# Reading a nanobody's interface with YdaF

The starting design is a nanobody that rests its hydrophobic CDR2 and CDR3 loops against strands and neighbouring loops of YdaF, a bacterial ribosomal N-acetyltransferase. Every structure and outcome here is a computational prediction, and nothing comes from an assay.

Target: MTEADCMAYINRCQREDVEGSLICCATTQQIVGVANLSQIFYGPFQNAYLGYYAGVDFAGKGLMTEGIRLVIDHAFKKLRLHRVEANIQTGNTASINLVKRLNFTKEGFSERYLKVNGKWRDHERWALTVENWDMTL

Starting nanobody: QVQLVESGGGLVQAGGSLRLSCVVSGSISDSNVLGWYRQAPGKQRELVAAIILGVIPFYVDSVKGRFTISKDNAKKTVYLQMNSLKPEDTADYFCNLLELGEGKYSVWGQGTQVTVSS

Structure prediction before any mutation:
Amino acid sequence: MTEADCMAYINRCQREDVEGSLICCATTQQIVGVANLSQIFYGPFQNAYLGYYAGVDFAGKGLMTEGIRLVIDHAFKKLRLHRVEANIQTGNTASINLVKRLNFTKEGFSERYLKVNGKWRDHERWALTVENWDMTL
Amino acid sequence: QVQLVESGGGLVQAGGSLRLSCVVSGSISDSNVLGWYRQAPGKQRELVAAIILGVIPFYVDSVKGRFTISKDNAKKTVYLQMNSLKPEDTADYFCNLLELGEGKYSVWGQGTQVTVSS
């Protein structure tokens, strides 16, 4: 376990209806992974889609979970969103376990939801509302 | 094999400009981070700027407003335009590709030296 040697921090950038984030190890400056909030939508919905990708050297080490926690906090506190939604390909156990650790709720199953590598792939829908996020603070 | 070749470094007076180039050879996915790092003598390599997932630029605070990262997809080249250069920017500059798609990997170029004289 090397989490004590490396703390996640987040660097954000914005374009259009997307906010991209680099999740980095503070001590080595290495990029741990990336996270995006996309289709940022206000009005009665106040939602964004969360996507994330871990890099080769840091998968499963908990730094992505720490980084995604910061992204969600930004989404609720700075962007003032109500809900964040992650649609995760079935069988992507690491990504599913990550949103479970962050207290997302599985809302459903979307058959042939997204085209990935030329095929329409099934996804699970996981979501978190600001009310449930505040309860875990 | 994916290879990265940097160019464009050199000696420049403080306040001057340089444009670094990183030519990417080989096939890469759209799910990547292409970035510039730098390493001054005796210091750790540090991130400078990156293009996230081919579209989203990122800069560390010390270079915001002075450096611009961009790419030319036709030439498979990533650029770092460095303006208002300071002696503190003196370093070896390295291009990095972090592939986040299937078959994840990281690859580095050999670097290009930038020296900013006061």

Numbering runs sequentially along each chain, without an antibody scheme, and residues are the binder's unless marked as the target's. Val33, Ile52 and Phe58 gather around target Leu22, while Leu53 and Leu100 cover target Val34 and Tyr53. Each mutant is compared with the parent sequence, the best design so far.

## Leucine 98 to isoleucine

Does this mutant bind worse or better?

Prediction: Worse, most likely. Leu98 in CDR3 lies against target Ile31, whereas the mutant finds no reliable pose. Isoleucine is equally hydrophobic but branches nearer the backbone, so shape probably matters here.

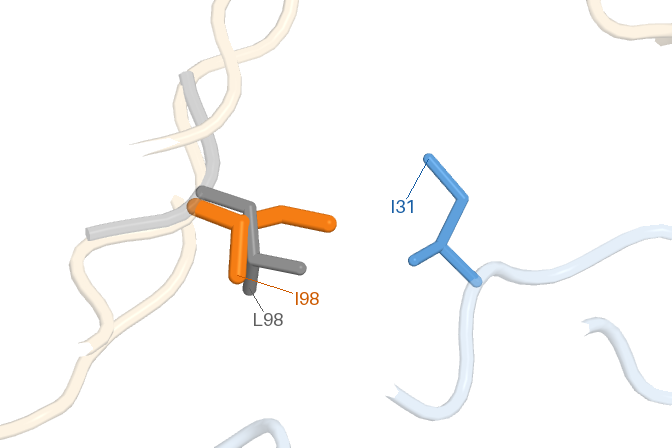
Leucine 98 to isoleucine beside target Ile31, with the old side chain gray, the new one orange and target residues blue. Throughout, dashed lines are the polar contacts of just the one model drawn; the discussion ignores those that don't recur across predictions.

## Valine 55 to arginine, phenylalanine 58 to leucine, leucine 100 to methionine

Up, down or flat: where do these edits send binding?

Prediction: Down. In the parent, Val55 grazes target Arg15, Phe58 meets target Asn11 and Leu22, and Leu100 covers target Val34 and Tyr53. Charge repulsion or the missing ring could hurt, but the mutant's pose is too uncertain to say.

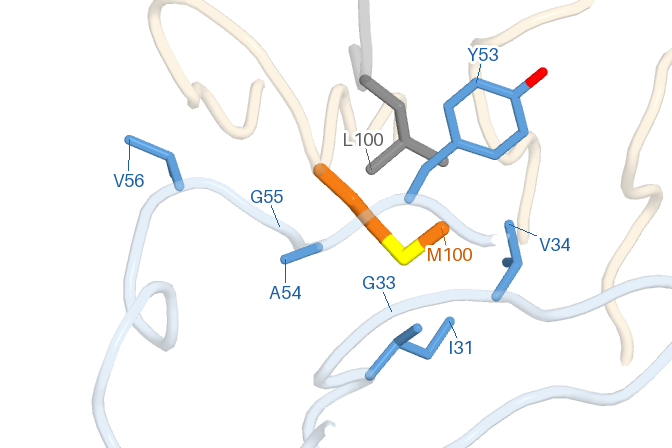
Leucine 100 to methionine, overlaid on the earlier pose near target Val34 and Tyr53.

## Alanine 50 to proline, isoleucine 52 to methionine, lysine 104 to aspartate

What follows for target engagement?

Prediction: Probably weaker engagement, with no dependable pose. The parent's Ile52 contacts target Leu22 and Val34, and Lys104 hydrogen-bonds to target Ala54's backbone. Aspartate's side chain cannot donate that bond, and proline may distort the start of CDR2.

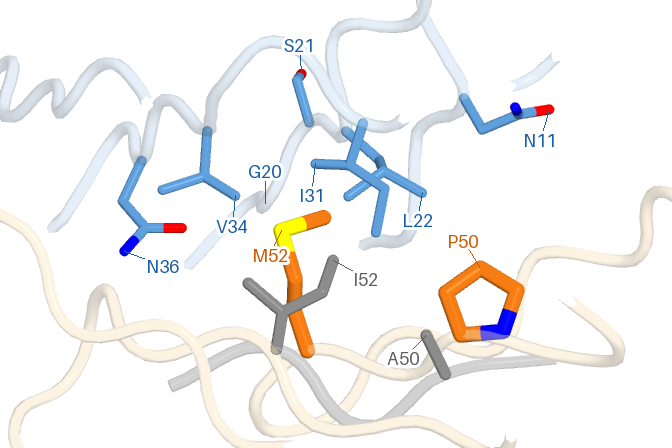
Isoleucine 52 to methionine and alanine 50 to proline near target Leu22 and Val34.

## Serine 31 to arginine, leucine 53 to arginine, leucine 98 to aspartate

How does binding shift, if at all?

Prediction: It shifts sharply downward, and no convincing pose emerges. All three edits put charges beside largely nonpolar surface at target Ile31, Val34 and Tyr53, where shedding water would plausibly be costly.

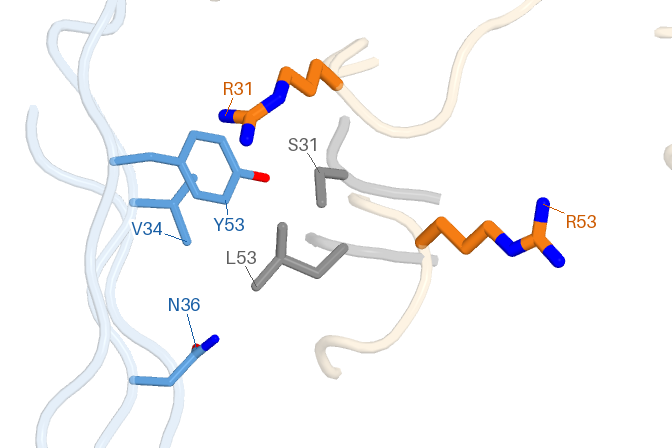
Leucine 53 and serine 31, each to arginine, near target Val34 and Tyr53.

## Leucine 100 to methionine

Does this edit weaken or strengthen the grip?

Prediction: It strengthens it. Methionine keeps leucine's contacts with target Val34 and Tyr53 and adds target Gly33, Ala54 and Gly55, perhaps because an unbranched, flexible chain can follow that surface. Framework Tyr37 gains a hydrogen bond to target Ile31's backbone, though Val33, Leu53 and Ile56 lose some packing.

This mutant becomes the parent sequence. The earlier loss involving Met100 probably came from its companion edits.

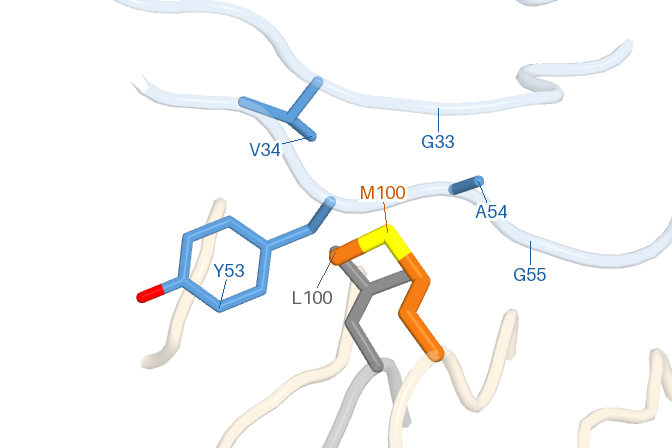
Leucine 100 to methionine among target Gly33, Val34, Tyr53, Ala54 and Gly55.

## Isoleucine 52 to valine, methionine 100 to phenylalanine, serine 106 to threonine

Is this mutant a tighter or looser binder than its parent?

Prediction: Looser. Val52 no longer reaches target Leu22, Phe100 misses target Gly33, and Thr106 gives up serine's hydrogen bond to target Gln30. Any of these losses could contribute.

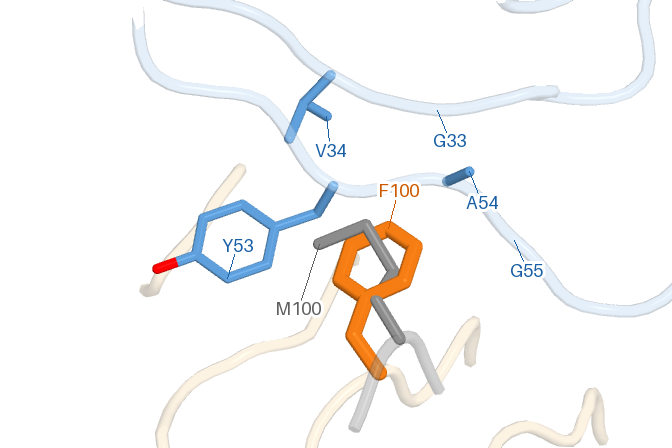
Methionine 100 to phenylalanine beside target Gly33, Val34 and Tyr53.

## Phenylalanine 58 to leucine, leucine 98 to histidine, methionine 100 to isoleucine, serine 106 to glycine

Is binding worse or better with these edits?

Prediction: Much worse, most likely, and the mutant cannot be placed reliably. The edits disturb packing at target Leu22, Ile31 and Val34 together, while glycine lacks a side chain to bond with target Gln30.

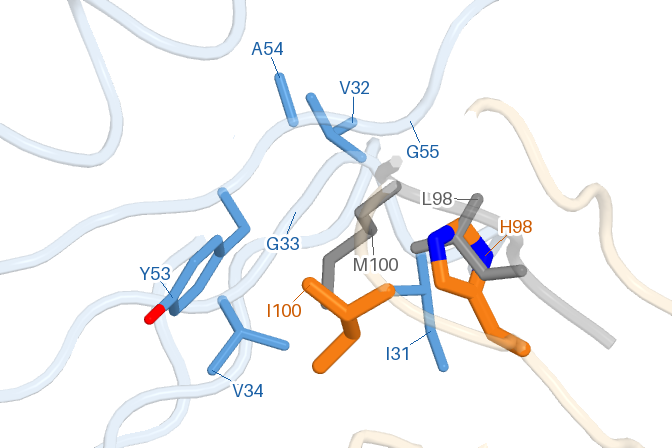
Methionine 100 to isoleucine and leucine 98 to histidine near target Ile31, Val34 and Tyr53.

## Alanine 50 to leucine, isoleucine 56 to arginine, serine 106 to phenylalanine

Does binding go up, go down or stay flat?

Prediction: Far down, without a trustworthy pose. Ile56 rests on target Arg15, so arginine may bring like charges together. Bulkier residues might also crowd target Ile31 at position 50 and target Gln30 at position 106.

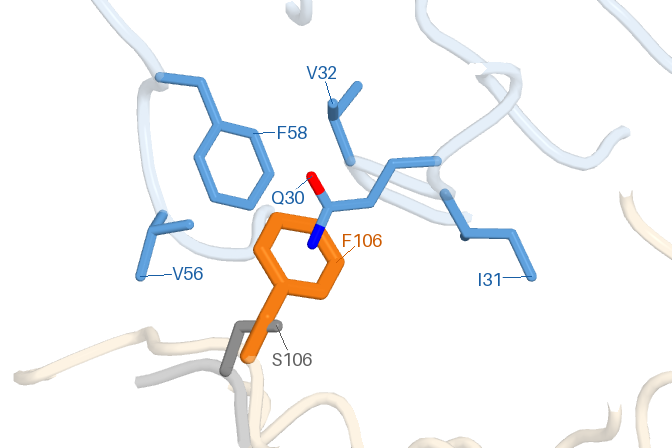
Serine 106 to phenylalanine, overlaid on the earlier pose near target Gln30 and Phe58.

## Leucine 53 to phenylalanine, glutamate 99 to aspartate, serine 106 to arginine

What consequence should we expect for engagement?

Prediction: Probably stronger engagement. Arg106 keeps the hydrogen bond to target Gln30 and, being long and rich in donors, adds bonds to the backbone of target Ile31 and Val56. Phe53 extends from target Tyr53 to Val34, while Asp99 makes no lasting contact. The credit cannot be divided, and all three edits carry forward.

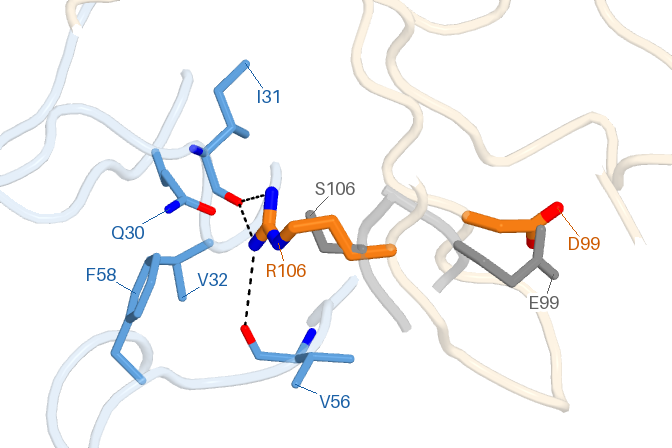
Serine 106 to arginine and glutamate 99 to aspartate, with target Gln30, Ile31 and Val56.

## Serine 31 to isoleucine, isoleucine 56 to methionine, tyrosine 105 to phenylalanine

Which way, if any, does binding shift?

Prediction: It shifts upward. Ile31 in CDR1 settles against target Tyr53, which serine only brushed. Met56 trades a glancing contact with target Asn11 for packing on target Cys13 and Arg15. Position 105 stays peripheral, so added nonpolar contact at the other two plausibly explains the gain. All three join the parent sequence.

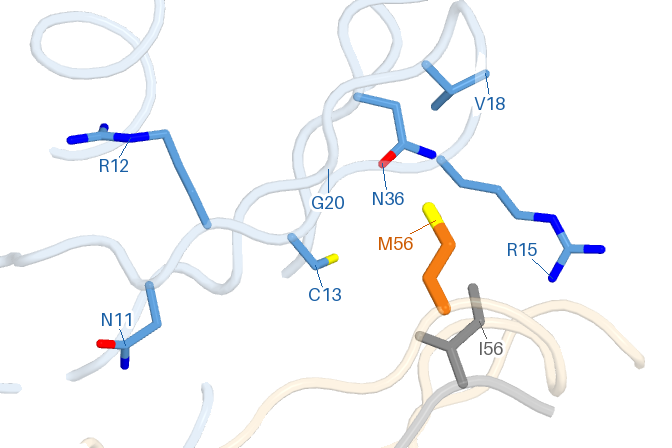
Isoleucine 56 to methionine near target Asn11, Cys13 and Arg15.

## Alanine 50 to phenylalanine, methionine 56 to leucine, methionine 100 to tryptophan

Is the grip weakened or strengthened?

Prediction: Weakened. Phe50 gains packing on target Ile31, but Leu56 loses target Arg15. Trp100 hydrogen-bonds to target Ala54's backbone yet leaves target Gly33 and Gly55, suggesting that its rigid ring fits less closely than methionine.

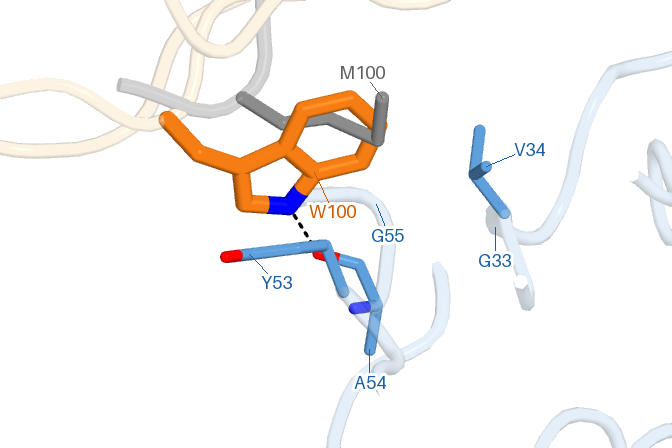
Methionine 100 to tryptophan near target Gly33, Ala54 and Gly55.

## Phenylalanine 53 to leucine, lysine 104 to valine, arginine 106 to serine

Against the parent sequence, is this mutant tighter or looser?

Prediction: Looser. Leu53 still covers target Tyr53 and picks up target Val34, so the likelier cost lies in CDR3. Val104 cannot make lysine's bond to target Ala54. Ser106 loses arginine's bonds to target Gln30 and Ile31, along with the salt bridge to target Asp57 seen in this parent.

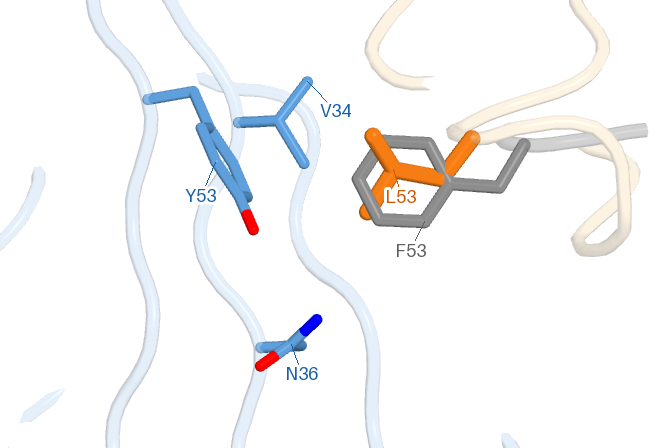
Phenylalanine 53 to leucine beside target Val34 and Tyr53.

## Phenylalanine 53 to asparagine, methionine 56 to isoleucine, phenylalanine 58 to valine, methionine 100 to leucine

Do these edits make binding worse or better?

Prediction: Far worse, most likely, with no credible pose. Two rings disappear from beside target Tyr53 and Leu22, and both methionines give way to shorter, branched chains. Too much packing may be lost at once.

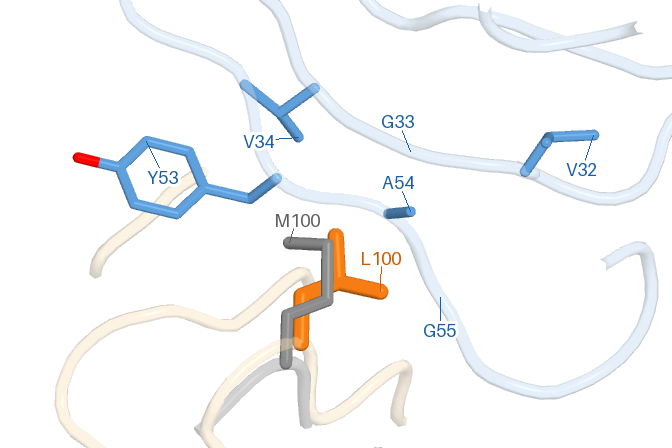
Methionine 100 to leucine, overlaid on the earlier pose near target Val34 and Tyr53.

## Phenylalanine 58 to asparagine, lysine 104 to phenylalanine, phenylalanine 105 to valine

Is the effect on binding up, down or flat?

Prediction: Down. Asn58 still touches target Leu22 and even bonds to target Asn11's backbone, while Val105 leaves the interface. Phe104 lies along target Gly55 to Asp57 but forfeits the bond to target Ala54. That loss may matter, although the contacts give no clear explanation.

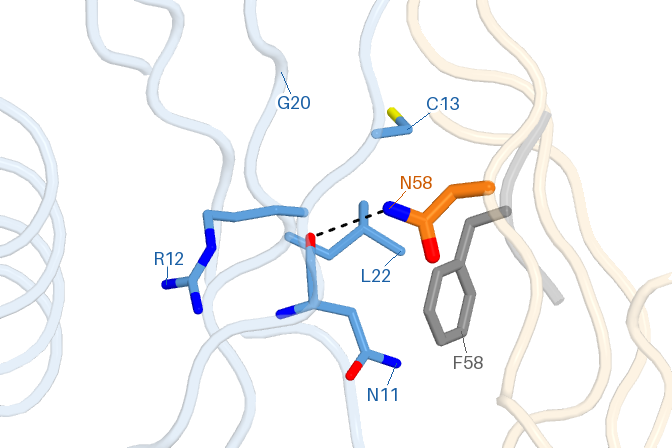
Phenylalanine 58 to asparagine near target Asn11, Cys13 and Leu22.

## Valine 55 to glutamate, methionine 100 to tryptophan, glutamate 102 to asparagine, phenylalanine 105 to lysine

What happens to target engagement?

Prediction: Probably much weaker engagement. Position 55 loses its backbone hydrogen bond to target Arg15, position 102 loses its bond to target Asn117, and Lys105 finds no partner. Trp100 again bonds to target Ala54, but Lys104 stops doing so, so little appears to offset the losses.

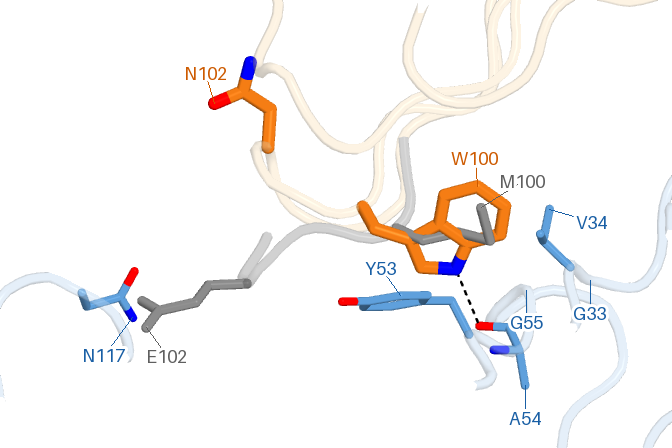
Methionine 100 to tryptophan and glutamate 102 to asparagine, with target Ala54 and Asn117.

## Isoleucine 52 to valine, phenylalanine 53 to asparagine, asparagine 96 to glutamine, arginine 106 to isoleucine

Does binding shift, and in which direction?

Prediction: It shifts upward. Gln96, longer than asparagine, reaches target Gln30 with a new hydrogen bond. Ile106 replaces arginine's polar contacts with packing on target Gln30 and Val56, so the pair may share the work arginine did. Val52 loses target Leu22 and Asn53 lets go of target Tyr53, so neither contact seems essential. No edit is isolated, and all four are kept.

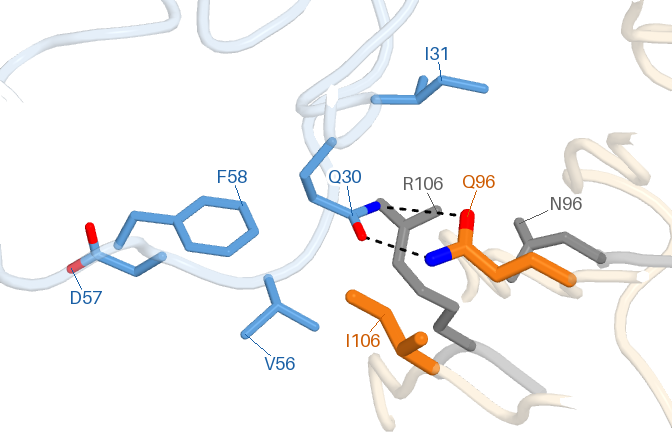
Arginine 106 to isoleucine and asparagine 96 to glutamine near target Gln30 and Val56.

## What YdaF wants from a binder

That last mutant is the best overall. It is predicted to bind far better than the start, with a confidently modelled interface.

Final nanobody: QVQLVESGGGLVQAGGSLRLSCVVSGSISDINVLGWYRQAPGKQRELVAAIVNGVMPFYVDSVKGRFTISKDNAKKTVYLQMNSLKPEDTADYFCQLLDMGEGKFIVWGQGTQVTVSS

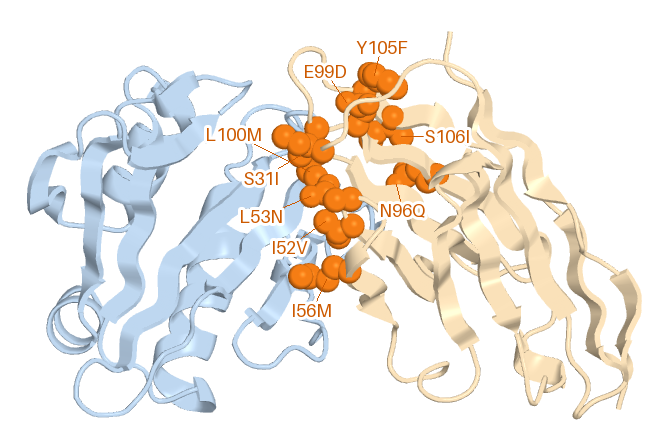
The final complex, with the target pale blue, the binder pale orange and side chains that differ from the start as orange spheres.

The predictions favor a hydrophobic centre, with flexible methionine at 100 across target Val34, Tyr53, Ala54 and Gly55, and leucine at 98 against target Ile31. These two preferences rest on single edits. Less certainly, they favor Phe58 on target Leu22, Met56 by target Cys13, Val52 on target Val34 and Ile31 on target Tyr53.

Around that centre they favor hydrogen bonds from Lys104 to target Ala54's backbone and from Gln96 to target Gln30, with Ile106 packed alongside. The framework contributes too: Tyr37, Gln44 and Leu47 bond to the target loop spanning Thr27 to Ile31, and Leu47 and Val60 cover target Tyr9.

They argue against isoleucine at 98 and, from combined edits only, against rings at 100, charges on the nonpolar patch, arginine near target Arg15, and replacing Phe58 or Lys104.